The target is a DUF1076 domain-containing protein from Enterobacteriaceae, possibly a single domain of it: MPGLISYVSSASFVNEMMELRQQVMEGQIGGFLLGGERVRVSYMPDTGRFLAESEGRGRVYAELLNIAFNDGVNVLRNRILSALPGMGGRNSLQEKISECAFTVDIEKLQCPGDALQCPITLEQPENGVFIKNSGNSAVCTLFDSVSFSHLVREGGVHPLTRETITPSMIVKPEDCIFDSSKGNFIIKDG

The starting binder is an antibody Fv: VH: QVQLQQSGAELVKPGASVKISCKASGVTFTSSNFNWVKQRPGKGLEWIGQIIPLTGITNYNGKFKGKATLTADKSSSTAYMQLSSLSSEDSAVYFCARGLSDKGGPGTGYWGQGTSVTVSS VL: DIQMTQTTSSLSASLGDRVTISCRASQDVFELLNWYQQKPDGTVKLLIYYAKKLQSGVPSRFSGSGSGTDYSLTISNLEQEDIATYFCQQLNKLPRTFGGGTKLEIK

A model of the two together, with the target as the first chain:
Amino acid sequence: MPGLISYVSSASFVNEMMELRQQVMEGQIGGFLLGGERVRVSYMPDTGRFLAESEGRGRVYAELLNIAFNDGVNVLRNRILSALPGMGGRNSLQEKISECAFTVDIEKLQCPGDALQCPITLEQPENGVFIKNSGNSAVCTLFDSVSFSHLVREGGVHPLTRETITPSMIVKPEDCIFDSSKGNFIIKDG
Amino acid sequence: QVQLQQSGAELVKPGASVKISCKASGVTFTSSNFNWVKQRPGKGLEWIGQIIPLTGITNYNGKFKGKATLTADKSSSTAYMQLSSLSSEDSAVYFCARGLSDKGGPGTGYWGQGTSVTVSS
Amino acid sequence: DIQMTQTTSSLSASLGDRVTISCRASQDVFELLNWYQQKPDGTVKLLIYYAKKLQSGVPSRFSGSGSGTDYSLTISNLEQEDIATYFCQQLNKLPRTFGGGTKLEIK
């Protein structure tokens, strides 16, 4: 299933699944290839439910569509990533949050008070974690560690950028410094 | 006992409009889609379009876009097709059919008796 | 548009015969294909859905087969009431095109 893992992890996965779901619901298409396997999907207007079917190896993809279309695309993503041995994307994120969480000390952070406001809680956290705004950004945001852990458990995306959260985005407080010219926390070696 | 009862035959002049009804009984009206099909004498079947009464979503064969308009009235369990700007090429039997795109199940694949439309100059 | 071709427009057979009616799609329709019977009085009913599944109330002498682009309807032990025109229809994509029909006559 390397193709499935790669596809589920792609940035376009959610959009592609949502567009396909809409097309099936509107009657635009009923059968197609998913992961090289033949799948058929129907929509039942009276229940609002979808039924995906296939044979042989395609049954895996049909069941994945049944979850994605009826329960939610993010539910499917989280189930697949959570079930992979050694992959544990959400488990890996939880571990990284625990490693990088710290007790917030305003004297050590040397920043304006409004830079300490968590975007989720709108309060200054007692226990925080720095999250890069994207994988390619040196800019970091302080979050309440418990609230961010809950967001990750529910399969959420970065609240400010709407990007997929990766372990490399979760950074230790000693790697961050407040840049008064930008008004943001940044990665020191940037 | 699913039944789709269509309105009676129509004799109309060129340029007029006609509205054909299709009343469903023996099924929940909103639980499936309704399709319309044209059959000219000596010709095969042509799919005109479909409507999903629950959502109001319609899909048309491009050939019939602008010619046919599909509506549904949930309160009377009736689907409608209006044909506009009639010409001799519109003379045909028109069928409604329930659940053609469904995967099977109660009340799928039933057809109305057909409605003859004759456009005469 | 997906084109549906029934190359045999008319077919004659004797009572008790086994007849096969073919339907070809211009592209894969993923077994989303129905077979319909239109009696001489014009009434239409569904015989086979999803290429192979027999509709409730249809005699077991009717069966469907095929996959991809090639599909068939088979009538075993032909009976007088089977005089009709038979149409295939693909349901994979819009528009939901029909084959041209195959008229079945009894000798």

The site runs from a helix bearing M25 and E26, through the G27–G30 loop, to strand residues G31, F32 and R38–Y43, and on to P45 and D46. Target residues carry no prefix, while H: and L: mark the antibody's heavy and light chains, each numbered sequentially. All structures and binding outcomes here come from a prediction model, not from experiments. Each mutant is compared with the parent sequence, the best design up to that point.

L:F30, in CDR-L1, lies against target G31, F32, L33 and R38. What does adding a hydroxyl with L:F30Y do? The modelled interaction gets much weaker, and no reliable binding geometry emerges. The ring may occupy a spot with little room for an extra polar group.

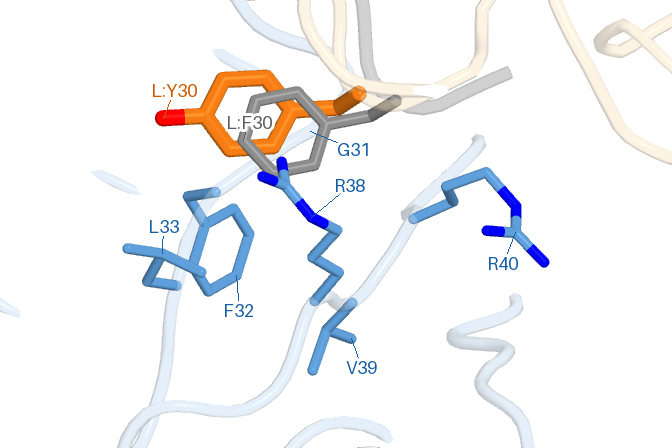
L:F30Y near G31, F32, L33 and R38, with the old side chain gray, the new one orange and target residues blue. These views use one predicted model apiece and draw its polar contacts as dashes; the description keeps to bonds found in a majority of the models.

In CDR-L3, L:N92 hydrogen-bonds to the backbone of G30 and G31, and L:R96 to that of G27. How does L:N92V with L:R96N fare? The pair is predicted to impair binding severely, leaving the pose uncertain. Valine has no side-chain donor and asparagine lacks arginine's reach, so either could be responsible.

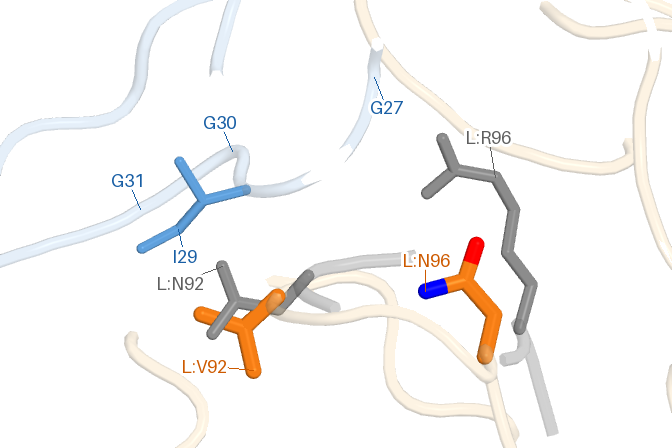
L:N92V and L:R96N beside G27, I29, G30 and G31.

H:I57 in CDR-H2 only grazes E26, as L:Y50 in CDR-L2 does S42. What happens when H:I57R and L:Y50D make both charged? The modelled interaction gets stronger, and this mutant becomes the parent sequence. H:R57 forms a salt bridge with E26, while L:D50 finds no steady partner. H:Q50 takes over from H:N59 in bonding to the E26 backbone, and H:I52 and H:L54 leave P45. The new charge pair is the likeliest benefit, though neither change is tested alone.

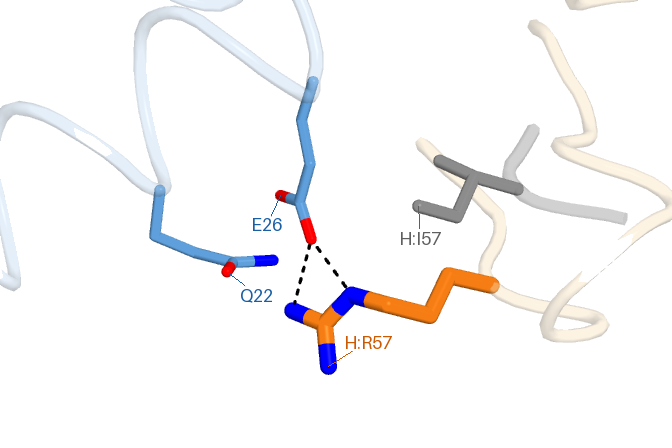
H:I57R with target Q22 and E26.

L:L32 in CDR-L1 rests against G30 and R40. How does an aromatic ring, L:L32F, compare? It is predicted to stabilize the complex and is carried forward. The ring keeps both partners, and its flat face may suit the side-chain-free glycine. Nearby, R40 trades its salt bridge with L:E31 for one with L:D50 and gains a hydrogen bond from the L:F30 backbone, while H:S31 loses contact with D46.

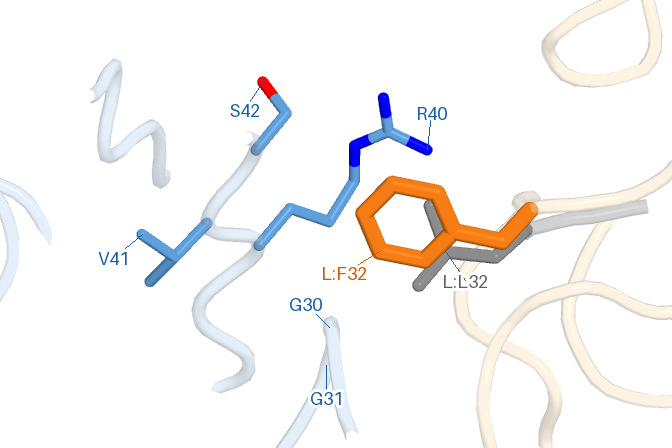
L:L32F among G30, G31, R40, V41 and S42.

H:D102 in CDR-H3 sits against P45, and L:F30 now covers G31, F32 and R38. What follows from H:D102S plus L:F30I? This mutant is far inferior by the score, with no dependable pose. A branched isoleucine may be a poor substitute for a flat ring, but the serine could also contribute.

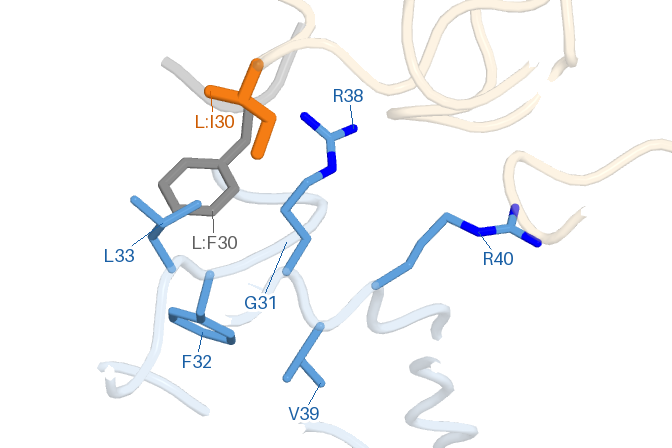
L:F30I near G31, F32, L33 and R38.

L:E31 has a salt bridge with R38 and, like its neighbour L:F30, a backbone hydrogen bond to R40. What if L:F30Y is paired with L:E31G? The combination is predicted to be very damaging, and the model cannot place the antibody with confidence. Glycine's flexibility apparently does not compensate for tyrosine, and it removes a charge partner for R38.

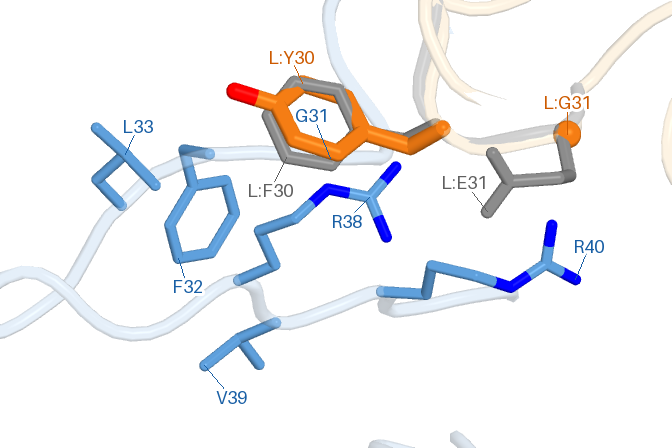
L:F30Y and L:E31G laid onto the earlier design's pose, with G31, F32, R38 and R40.

Can a flexible hydrophobic chain, L:F30M, take over the ring's contacts with G31, F32 and R38? The modelled interaction gets far weaker, again without a trustworthy pose. Hydrophobicity alone seems insufficient, which points to the shape of phenylalanine.

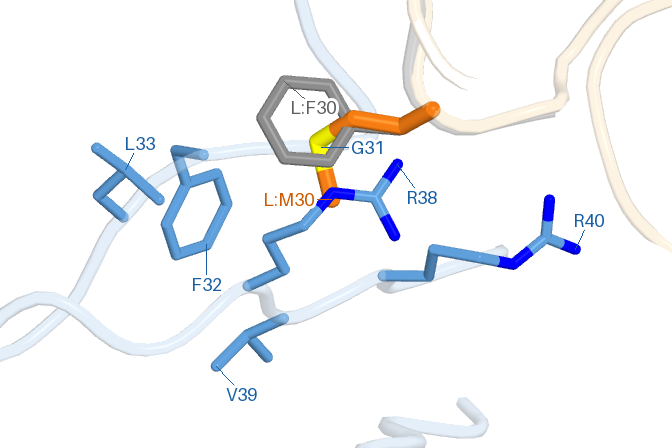
L:F30M laid onto the earlier design's pose, near G31, F32 and R38.

H:S31 in CDR-H1 just brushes P45. Does H:S31N make a difference? It is predicted to be tolerated, with about the same result, and the parent sequence stays. Asparagine makes the same glancing contact, suggesting that this position contributes little.

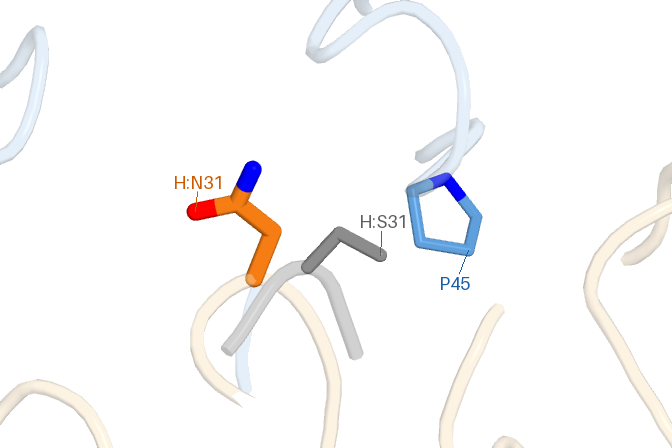
H:S31N beside P45, with the old binder laid onto the new pose.

H:R57 pairs with E26, H:K103 leans on S42, and L:L94 lies along Q28 with a hydrogen bond between their backbones. What do H:R57A, H:K103S and L:L94K do together? They are predicted to destabilize the complex greatly. H:A57 has no lasting contact, H:S103 only skims S42 and Y43, and L:K94 shifts to G27 and the E26 backbone. H:Q50 and H:I52 also let go of E26. Losing the hold on this glutamate is a plausible cause, though the three changes cannot be separated.

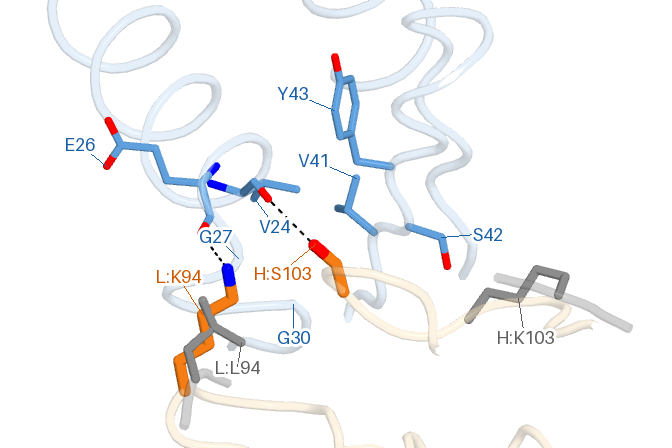
L:L94K and H:K103S near E26, G27, S42 and Y43, with the old binder laid onto the new pose.

L:E31 and L:D50 form salt bridges with R38 and R40 respectively, and L:F32 contacts G30 and R40. What is the effect of L:E31L, L:F32L and L:D50S? The modelled interaction gets weaker. Both leucines touch R40, and L:L32 still meets G30, but both salt bridges vanish, as does the L:F30 backbone bond. The heavy chain loses some E26 contacts and returns to P45 and D46. The arginines probably prefer acidic partners, although undoing the earlier gain at L:32 may matter too.

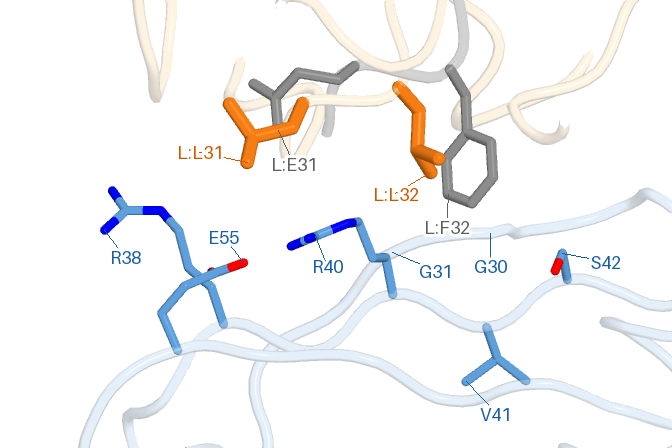
L:F32L and L:E31L with G30, R38 and R40.

H:Q50 bonds to the backbone of E26, L:N92 to that of G30 and G31, and L:F30 lies over G31, F32 and R38. How does a mutant with H:Q50K, L:F30Y and L:N92L behave? It is predicted to impair binding heavily, and no convincing pose is found. Leucine cannot make asparagine's side-chain hydrogen bonds, but tyrosine was already harmful alone, so little can be concluded about the other two changes.

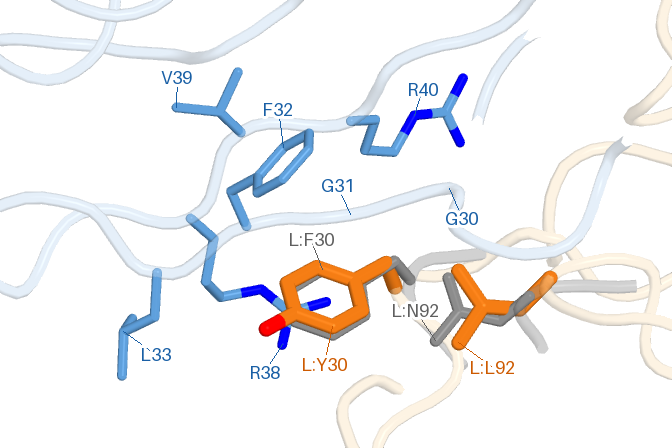
L:F30Y and L:N92L near G30, G31, F32 and R38.

What about L:F30R, which offers G31, F32 and R38 a planar, charged group in place of the ring? By the score it is much inferior, and its placement is unresolved. Repulsion from R38 is possible, but the poor results with uncharged replacements suggest a broader need for phenylalanine's fit.

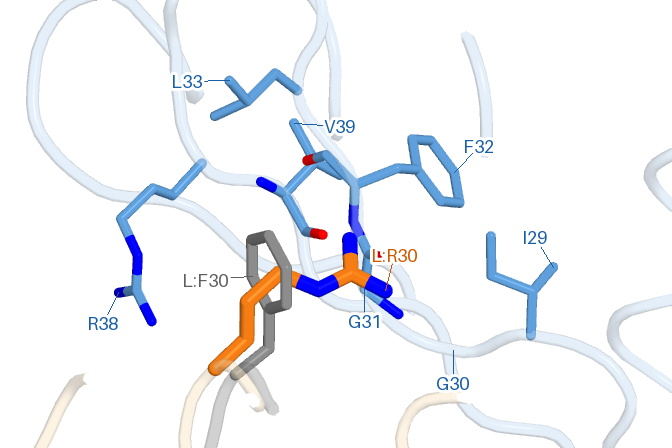
L:F30R laid onto the earlier design's pose, beside G31, F32 and R38.

H:I52 in CDR-H2 rests against E26. What comes of putting a positive charge there with H:I52K? The change is predicted to be damaging. Lysine makes only marginal contact with M25 and E26, forms no salt bridge, and H:Q50 loses its bond to the E26 backbone. An opposite charge nearby seems not to help without suitable geometry.

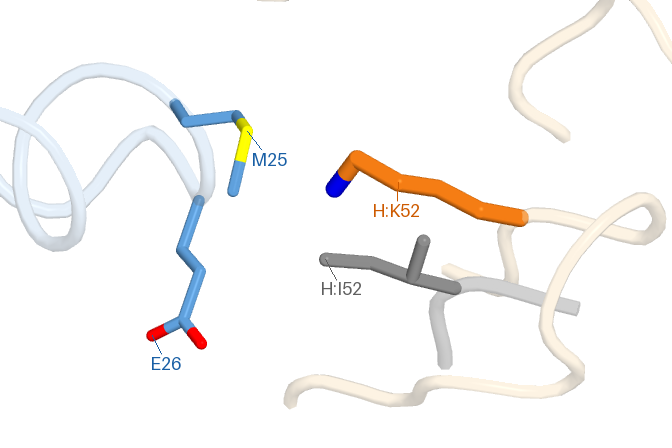
H:I52K beside M25 and E26.

With H:I52 against E26, L:F32 against G30 and R40, and L:K93 against I29, what do H:I52R, L:F32H and L:K93R bring? They are predicted to improve binding, and the mutant replaces the parent sequence. L:H32 stays on G30 and hydrogen-bonds to the backbone of G30 and V41. L:R93 keeps I29 and adds a bond to the G31 backbone, while H:R52 merely grazes M25 and Y43. H:N59 gains a hydrogen bond to E26, and L:N92 settles against G30. The added backbone bonds may explain the gain, but no single change can be credited.

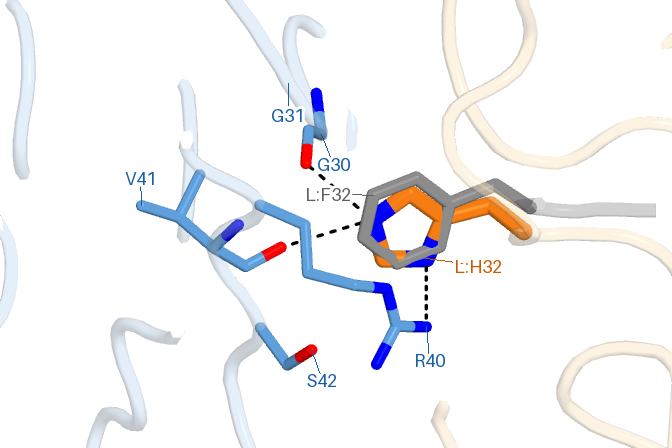
L:F32H with G30, G31, R40, V41 and S42.

This mutant is the best overall, far superior to the start by the score and with a confidently predicted interface. It carries H:I52R, H:I57R, L:L32H, L:Y50D and L:K93R: VH: QVQLQQSGAELVKPGASVKISCKASGVTFTSSNFNWVKQRPGKGLEWIGQIRPLTGRTNYNGKFKGKATLTADKSSSTAYMQLSSLSSEDSAVYFCARGLSDKGGPGTGYWGQGTSVTVSS VL: DIQMTQTTSSLSASLGDRVTISCRASQDVFEHLNWYQQKPDGTVKLLIYDAKKLQSGVPSRFSGSGSGTDYSLTISNLEQEDIATYFCQQLNRLPRTFGGGTKLEIK

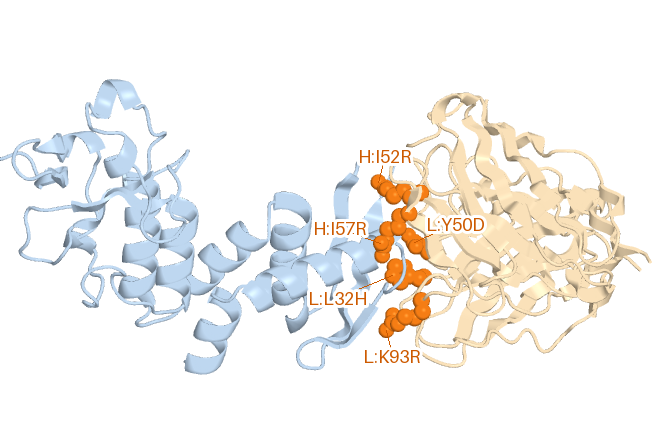
The whole final complex, with the target pale blue, the binder pale orange and side chains that differ from the start as orange spheres.

Against this target, the predictions favor phenylalanine at L:30, over G31, F32 and R38, most clearly of all. They also favor a ring at L:32 and hydrogen-bonding side chains for the exposed backbone of the glycine-rich stretch, supplied by L:H32, L:N92, L:R93 and L:R96, with L:L94 lying along G27 and Q28. Charges are best matched: L:D28 and L:E31 for R38, L:D50 for R40, and H:R57 for E26, supported by polar H:Q50 and H:N59. Contact with P45 and D46 appears more negotiable. The predictions argue against tyrosine, methionine or arginine at L:30 and lysine at H:52. Less certainly, since the evidence comes from combined changes, they discourage hydrophobic residues at L:92 and removing the partners of E26, R38 and R40.